Researcher: A tryptophan on a strand marks the site on our target, a DUF2155 domain-containing protein from Alphaproteobacteria. The binder is a nanobody, numbered sequentially rather than by an antibody scheme.

Target: MKRFALIAALLAATGATAQQKAQSGPGAMLRGLDKVSGQTVDVEMRNGQTLPVFGLDVALGDCRYPADNPTGDAFAYLTIWEKGRTDQLFDGWMIATSPALNALDHARYDVWVMRCITASGD

Starting nanobody: EVQLVESGGGLVQPGGSLRLSCAASGFTERFPNMGWFRQAPGQEREFVAAIFIIGNLVDYSDSAEGRFTISRDNAKNTVYLQMNSLKPEDTGVYFCARDFLGSEDSPSTVWGQGTQVTVSS

Folding the sequences together gives this model.
Amino acid sequence: MKRFALIAALLAATGATAQQKAQSGPGAMLRGLDKVSGQTVDVEMRNGQTLPVFGLDVALGDCRYPADNPTGDAFAYLTIWEKGRTDQLFDGWMIATSPALNALDHARYDVWVMRCITASGD
Amino acid sequence: EVQLVESGGGLVQPGGSLRLSCAASGFTERFPNMGWFRQAPGQEREFVAAIFIIGNLVDYSDSAEGRFTISRDNAKNTVYLQMNSLKPEDTGVYFCARDFLGSEDSPSTVWGQGTQVTVSS
């Protein structure tokens, strides 16, 4: 009995085979929570804006999303202060599908990204 | 405390290849982007490539796209830059970075010490 001489082509698992190109959006939709009142607000922000969210000032630097799947995730660069203070509470990327990963650490308020604005407007 | 350690730089002929590594101590899902910048003597530091840890989202400068490939190994907390078809204008110090804003740094950006890449005949 002859065994099949199969050349077993080892499929080398290529790391990061599913890479996706990042695309900058012109802004983001954020959500704020006041943990004391239980109220939420949705805030539409453009890159470079600073807007109030309850007792916080929130600045949006950029919003990045997967170019081939724009609703699949959102990565927002946020800088956050309490009003009237100069020291930052937060400066970094938040991720819409992983909101606890790099969350704001504040006793009363929370802010996170829901999605990038992906409109191809003029 | 997070530290970034680059390696893999060196002297290479034009058309050659190098693979840079950036090992992150304390690397966690809390640092959603890492990447590479470079600086030639007398020039400003410039963006080369970025990868977001979640989603495998990548970005390249115009000069890097098509020649360089960024990747990561989460088990080793390491980001790689595979540089192919190297040109003399690629010469410079390559810095690993994390937590930067697009093609620019931010106050929260953490930098490595750099690794020299020299492309010359």
């Amino acid at each position: 009995m002859k065994r099949f001489a199969l050349i077993a082509a080892l499929l080398a698992a290529t790391g990061a085979t599913a890479q996706q190109k990042a695309q900058s959006g012109p802004g983001a939709m954020l959500r704020g929570l006041d943990k004391v009142s239980g109220q939420t607000v949705d805030v539409e922000m453009r890159n470079g804006q600073t807007l109030p969210v309850f007792g916080l000032d929130v600045a949006l630097g950029d919003c990045r999303y997967p170019a081939d799947n724009p609703t699949g995730d959102a990565f927002a660069y946020l800088t956050i202060w309490e009003k009237g203070r100069t020291d930052q509470l937060f400066d970094g990327w938040m991720i819409a599908t992983s909101p606890a990963l790099n969350a704001l650490d504040h006793a009363r308020y929370d802010v996170w990204v829901m999605r990038c604005i992906t409109a191809s407007g003029d | 405390e997070v530290q970034l350690v680059e390696s893999g730089g060196g002297l290479v002929q034009p058309g050659g290849s190098l693979r840079l590594s950036c090992a992150a101590s304390g690397f966690t899902e809390r640092f959603p982007n890492m990447g590479w910048f470079r600086q030639a003597p007398g020039q400003e530091r410039e963006f080369v490539a970025a990868i977001f840890i979640i989603g495998n989202l990548v970005d390249y400068s115009d000069s890097a796209e098509g020649r360089f490939t960024i990747s990561r190994d989460n088990a080793k907390n390491t980001v790689y830059l595979q540089m192919n078809s190297l040109k003399p204008e690629d010469t410079g110090v390559y810095f690993c970075a994390r937590d930067f804003l697009g093609s620019e740094d931010s106050p929260s950006t953490v930098w490595g010490q750099g690794t020299q890449v020299t492309v010359s005949s």

Modeller: That is target Trp93, met by binder Pro32, Phe52 and Leu101, one from each CDR loop. Every structure and binding outcome here is computed, and none is measured.

Researcher: Binder Asp99, in CDR3, has no stable target contact. Does Asp99Leu improve binding?

Modeller: No, a large regression is predicted. The variant cannot be placed reliably on the target, so contacts offer no explanation. Perhaps the aspartate supports the loop's shape.

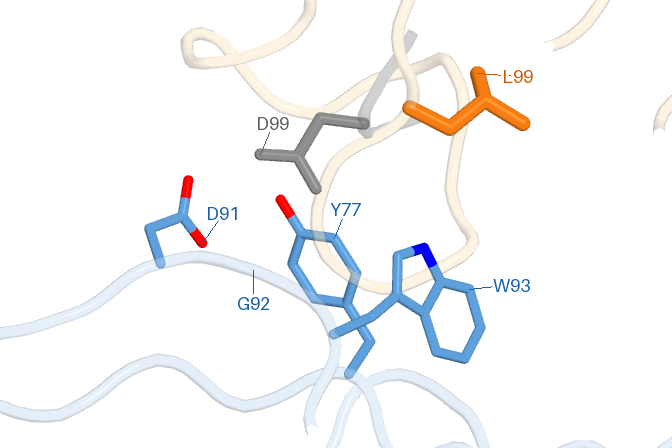
Asp99Leu laid onto the earlier pose, with the old side chain gray, the new one orange, and target Tyr77, Asp91 and Trp93 blue. Each close-up shows one of several predicted models, with close polar atoms joined by dashes; some don't hold up in repeat predictions, and the text doesn't count them.

Researcher: Pro32 in CDR1 rests against target Trp93. Could Pro32Leu cost the binder some grip?

Modeller: No, the predicted grip stays about the same, and the starting design remains the incumbent. Leucine only grazes Trp93, suggesting that this particular contact contributes little.

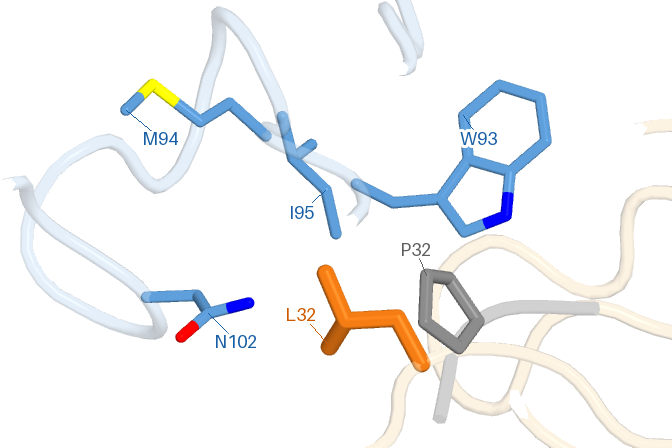
Pro32Leu beside target Trp93, Ile95 and Asn102.

Researcher: Ile53 in CDR2 makes no lasting contact. Good or bad for binding: Ile53Pro?

Modeller: Good, by a large predicted margin, and it becomes the incumbent. Proline packs against target Phe75 and Ile95. Binder Arg30 gains a hydrogen bond to target Asp91's backbone, and binder Phe31 engages target Leu101 and Asn102, while Pro32 leaves Trp93. The rigid ring probably fits this hydrophobic patch and helps settle neighbouring CDR1.

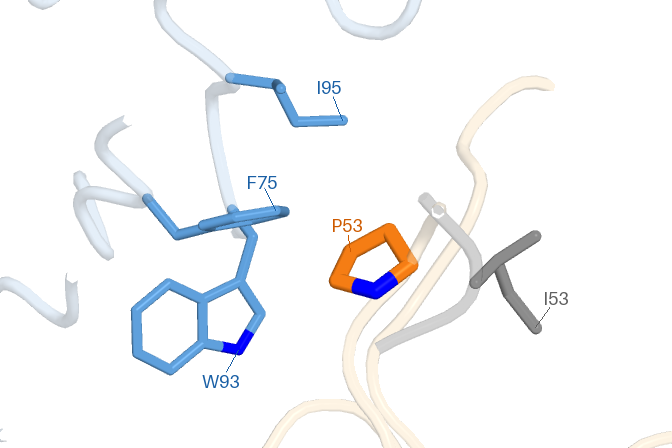
Ile53Pro with target Phe75, Trp93 and Ile95.

Researcher: The binder's own Leu101, in CDR3, lies against target Gly61 and Tyr77. Tell me what Leu101Asp does to affinity.

Modeller: It lowers predicted affinity. Aspartate keeps Tyr77 but loses Gly61. A short, charged side chain probably covers this surface less well and is costly to strip of water.

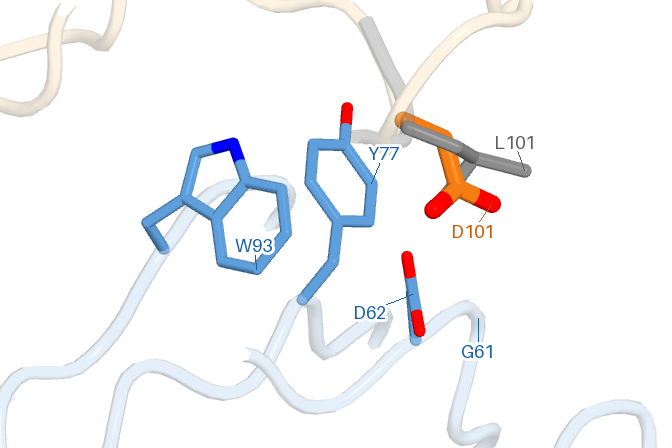
Leu101Asp near target Gly61, Asp62, Tyr77 and Trp93.

Researcher: In CDR3, Gly102 brushes target Asp62, Arg64 and Trp93, and Ser108 hydrogen-bonds to target Asp91. Would Gly102Glu with Ser108Lys tighten or loosen the grip?

Modeller: Neither, by prediction, so the incumbent stays. Glu102 forms a salt bridge with Arg64, Lys108 trades the hydrogen bond for packing against Asp91, and binder Leu101 reaches Trp93. However, binder Asn56 loses a hydrogen bond to target Thr17, and binder Glu65 its salt bridge to target Lys21. Gains and losses may cancel.

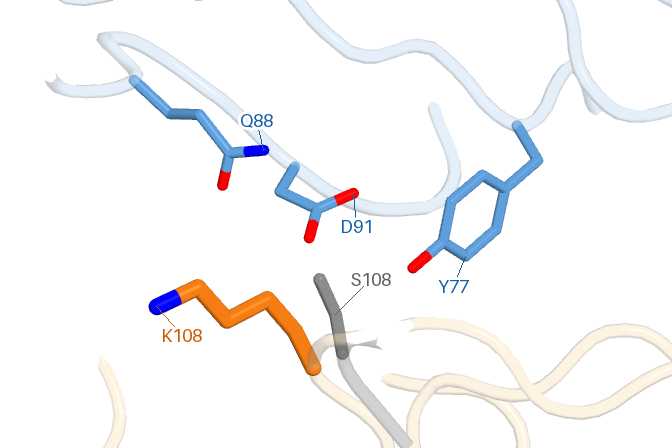
Ser108Lys beside target Tyr77, Gln88 and Asp91.

Researcher: Asn33 in CDR1 both hydrogen-bonds to target Trp93 and packs against it. Is Asn33Thr an improvement?

Modeller: No, a predicted regression. Threonine keeps both interactions, so the contacts leave the decline unexplained.

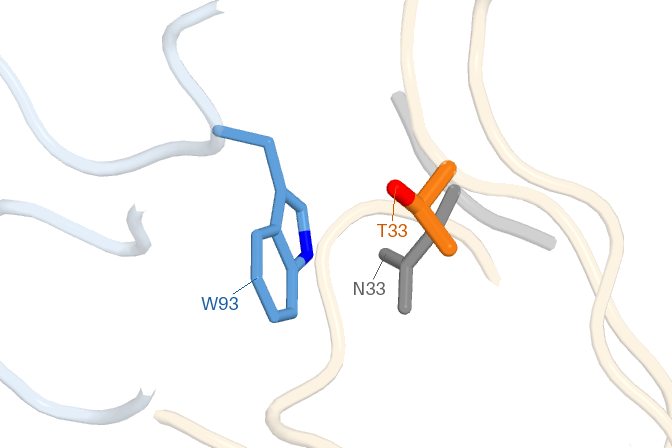
Asn33Thr next to target Trp93.

Researcher: Binder Pro53 sits against target Phe75 and Ile95. Could Pro53Glu cost some grip?

Modeller: Yes, the modelled grip loosens greatly. Glutamate finds no stable partner, and binder Arg30, Phe31 and Asn33 lose their hydrogen bonds to the target. Since nonpolar isoleucine also trails proline, the ring's shape probably matters beyond its hydrophobicity.

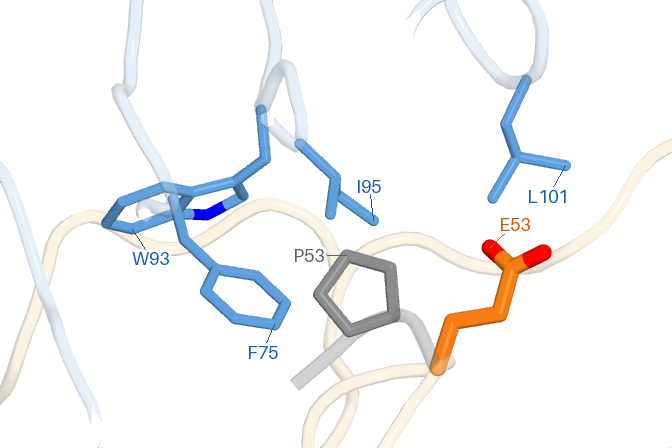
Pro53Glu with target Phe75, Trp93 and Ile95.

Researcher: In CDR1, Glu29 has no regular partner, while Arg30 bonds to target Asp91's backbone and leans on target Asn102. Good or bad: Glu29Phe with Arg30Ser?

Modeller: Bad, with a large predicted loss. Phe29 makes no stable contact, and Ser30 loses the hydrogen bond and only skims Asn102. Serine may lack the reach, but this round cannot separate the two substitutions.

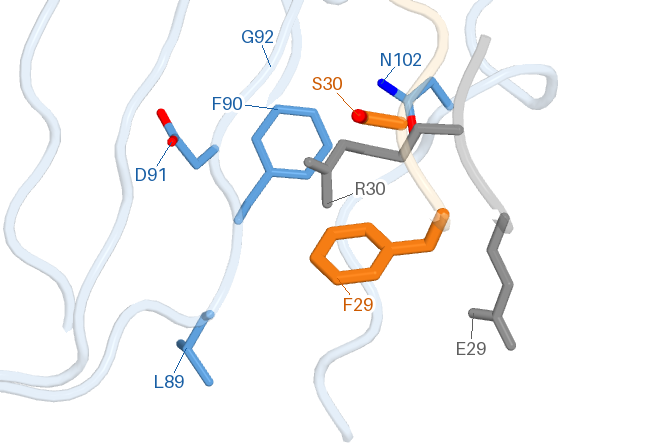
Glu29Phe and Arg30Ser with target Leu89, Phe90, Asp91 and Asn102.

Researcher: Asp59 in CDR2 forms a salt bridge with target Arg64. Tell me what Asp59Pro does to affinity.

Modeller: It sharply lowers predicted affinity, and no trustworthy binding arrangement emerges. Removing the charge pair is a plausible cause, though proline could also distort the backbone.

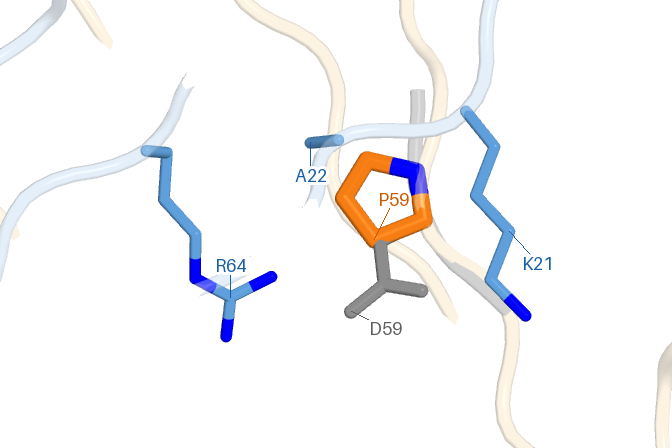
Asp59Pro laid onto the earlier pose, near target Lys21, Ala22 and Arg64.

Researcher: Back to binder Asn33, with its hydrogen bond and packing to target Trp93. Would Asn33Ser tighten or loosen the grip?

Modeller: Loosen it, the prediction says. Like threonine, serine retains both interactions. Asparagine's amide may offer better geometry than a hydroxyl, but the contacts do not show why.

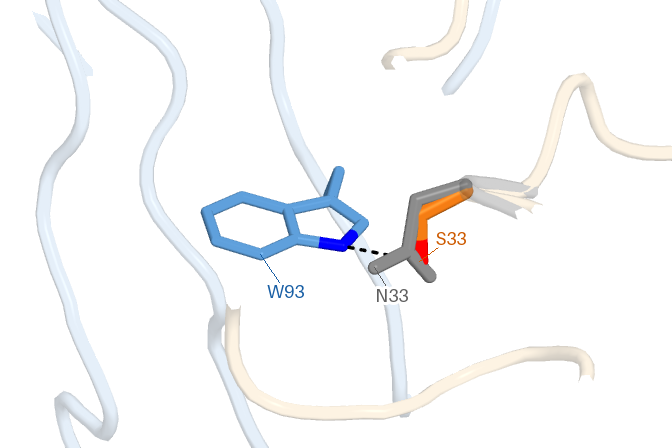
Asn33Ser next to target Trp93.

Researcher: Does Asp59Ile, replacing the binder's salt-bridge partner for target Arg64, represent an improvement?

Modeller: No, a large computed regression, again without a dependable placement. Isoleucine lacks proline's backbone constraint, which points to the missing carboxylate as the shared problem.

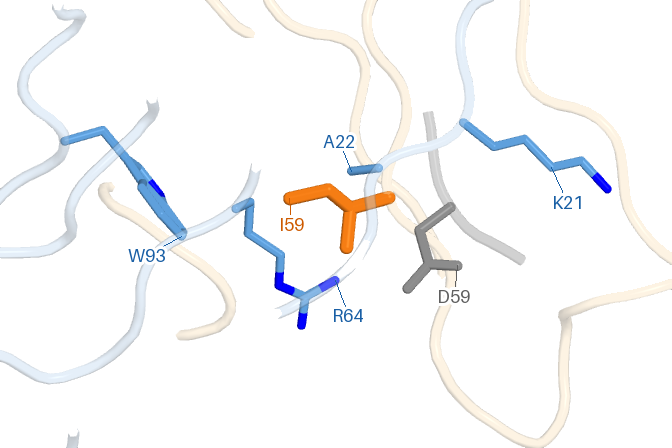
Asp59Ile with target Lys21, Ala22, Arg64 and Trp93.

Researcher: Leu57 in CDR2 touches target Gln20, Ala22, Pro66 and Phe75. Could Leu57Tyr cost some grip?

Modeller: No, the predicted grip tightens, making this the incumbent. Tyrosine keeps Gln20, Pro66 and Phe75 but drops Ala22, and binder Glu65 loses its bridge to target Lys21. An aromatic face may suit the proline and phenylalanine rings well enough to outweigh those losses.

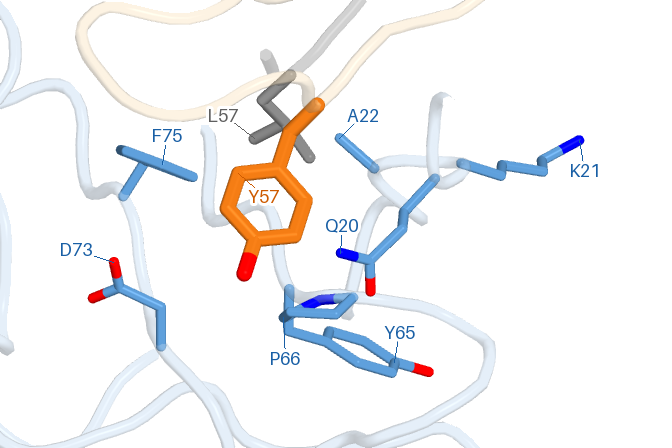
Leu57Tyr among target Gln20, Ala22, Pro66 and Phe75.

Researcher: Binder Gly102 still just brushes target Asp62, Arg64 and Trp93. Good or bad: Gly102Pro?

Modeller: Neither, as modelled, so glycine stays. Proline makes the same glancing contacts, while binder Leu101 and Ser108 gain packing against target Trp93 and Asp91 respectively. The loop seems to tolerate stiffening without benefiting.

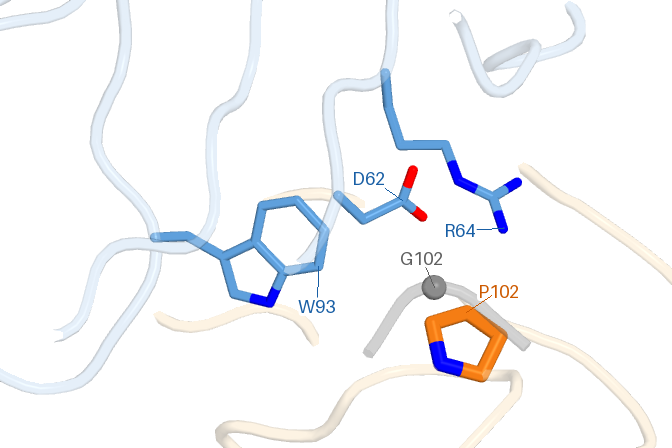
Gly102Pro near target Asp62, Arg64 and Trp93.

Researcher: Thr28 in CDR1 has no persistent contact, and Gly102 has only those light ones. Tell me what Thr28Leu with Gly102Phe does to affinity.

Modeller: It lowers expected affinity greatly. Leu28 stays unengaged, and Phe102 lies against target Arg64. Binder Glu65 and Leu101 regain target Lys21 and Trp93, but binder Phe52, Pro53 and Ile54 lose target Ala22, Trp93 and Phe75 respectively. Disturbed CDR2 packing may be the cause, and either substitution could be responsible.

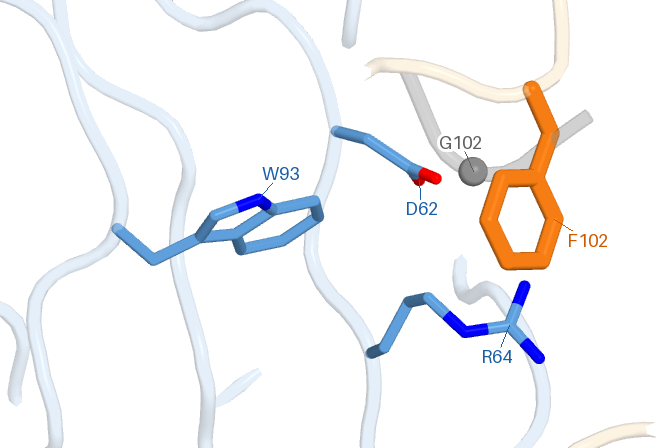
Gly102Phe near target Asp62, Arg64 and Trp93.

Researcher: Ser106 in CDR3 grazes target Tyr77. Would Ser106Phe, together with Gly102Arg at that lightly engaged glycine, tighten or loosen the grip?

Modeller: Tighten it, by prediction, and the pair joins the incumbent. Phe106 packs against Tyr77, while Arg102 only skims target Arg64. Binder Leu101 regains Trp93, though binder Phe100 loses its backbone hydrogen bond to that residue. Contact between the aromatic rings could explain the gain, but neither substitution is tested alone.

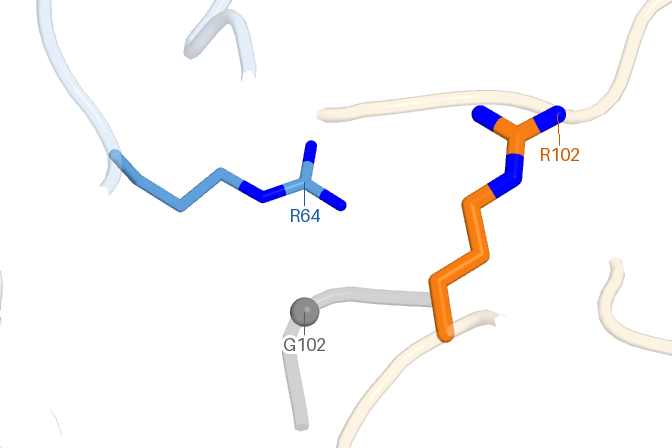
Gly102Arg beside target Arg64, with the old binder laid onto the new pose.

Researcher: Which design comes out best overall?

Modeller: The one carrying Ile53Pro, Leu57Tyr, Gly102Arg and Ser106Phe, predicted to bind far better than the start.

Final nanobody: EVQLVESGGGLVQPGGSLRLSCAASGFTERFPNMGWFRQAPGQEREFVAAIFPIGNYVDYSDSAEGRFTISRDNAKNTVYLQMNSLKPEDTGVYFCARDFLRSEDFPSTVWGQGTQVTVSS

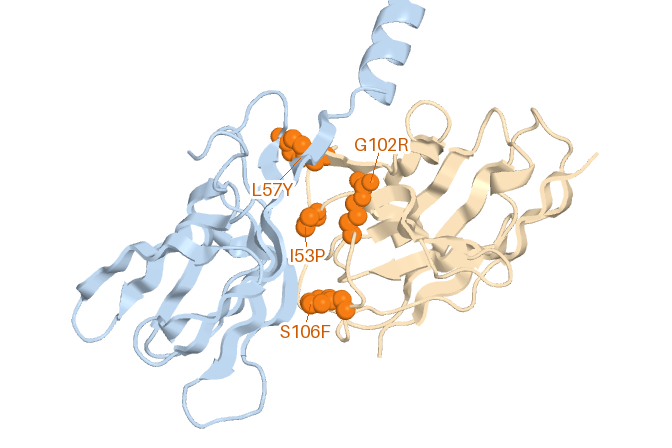
The whole final complex, with the target pale blue, the binder pale orange, and side chains that differ from the start as orange spheres.

Researcher: What does this target want from a binder?

Modeller: The predictions favor nonpolar packing over target Phe75, Trp93 and Ile95, supplied by binder Phe52, Ile54 and a rigid Pro53, with aromatic Tyr57 against target Pro66 and Phe75. Binder Asn56 and Val58 pair through their backbones with the target strand at Gln20 and Ala22. Target Tyr77 is covered by hydrophobic binder Leu101 and by Phe106, whose benefit appears only alongside Arg102.

Around that core, they favor binder Asp59 opposite target Arg64, Asn33 against target Trp93, and probably a long Arg30, which now bonds to target Leu89's backbone. Binder Asp99, which ends up against Tyr77, is also worth keeping. They argue against acidic side chains at binder positions 53 and 101, small hydroxyl ones at 33, and nonpolar replacements at 59 or 99, and suggest avoiding new contacts that come at the expense of CDR2 packing.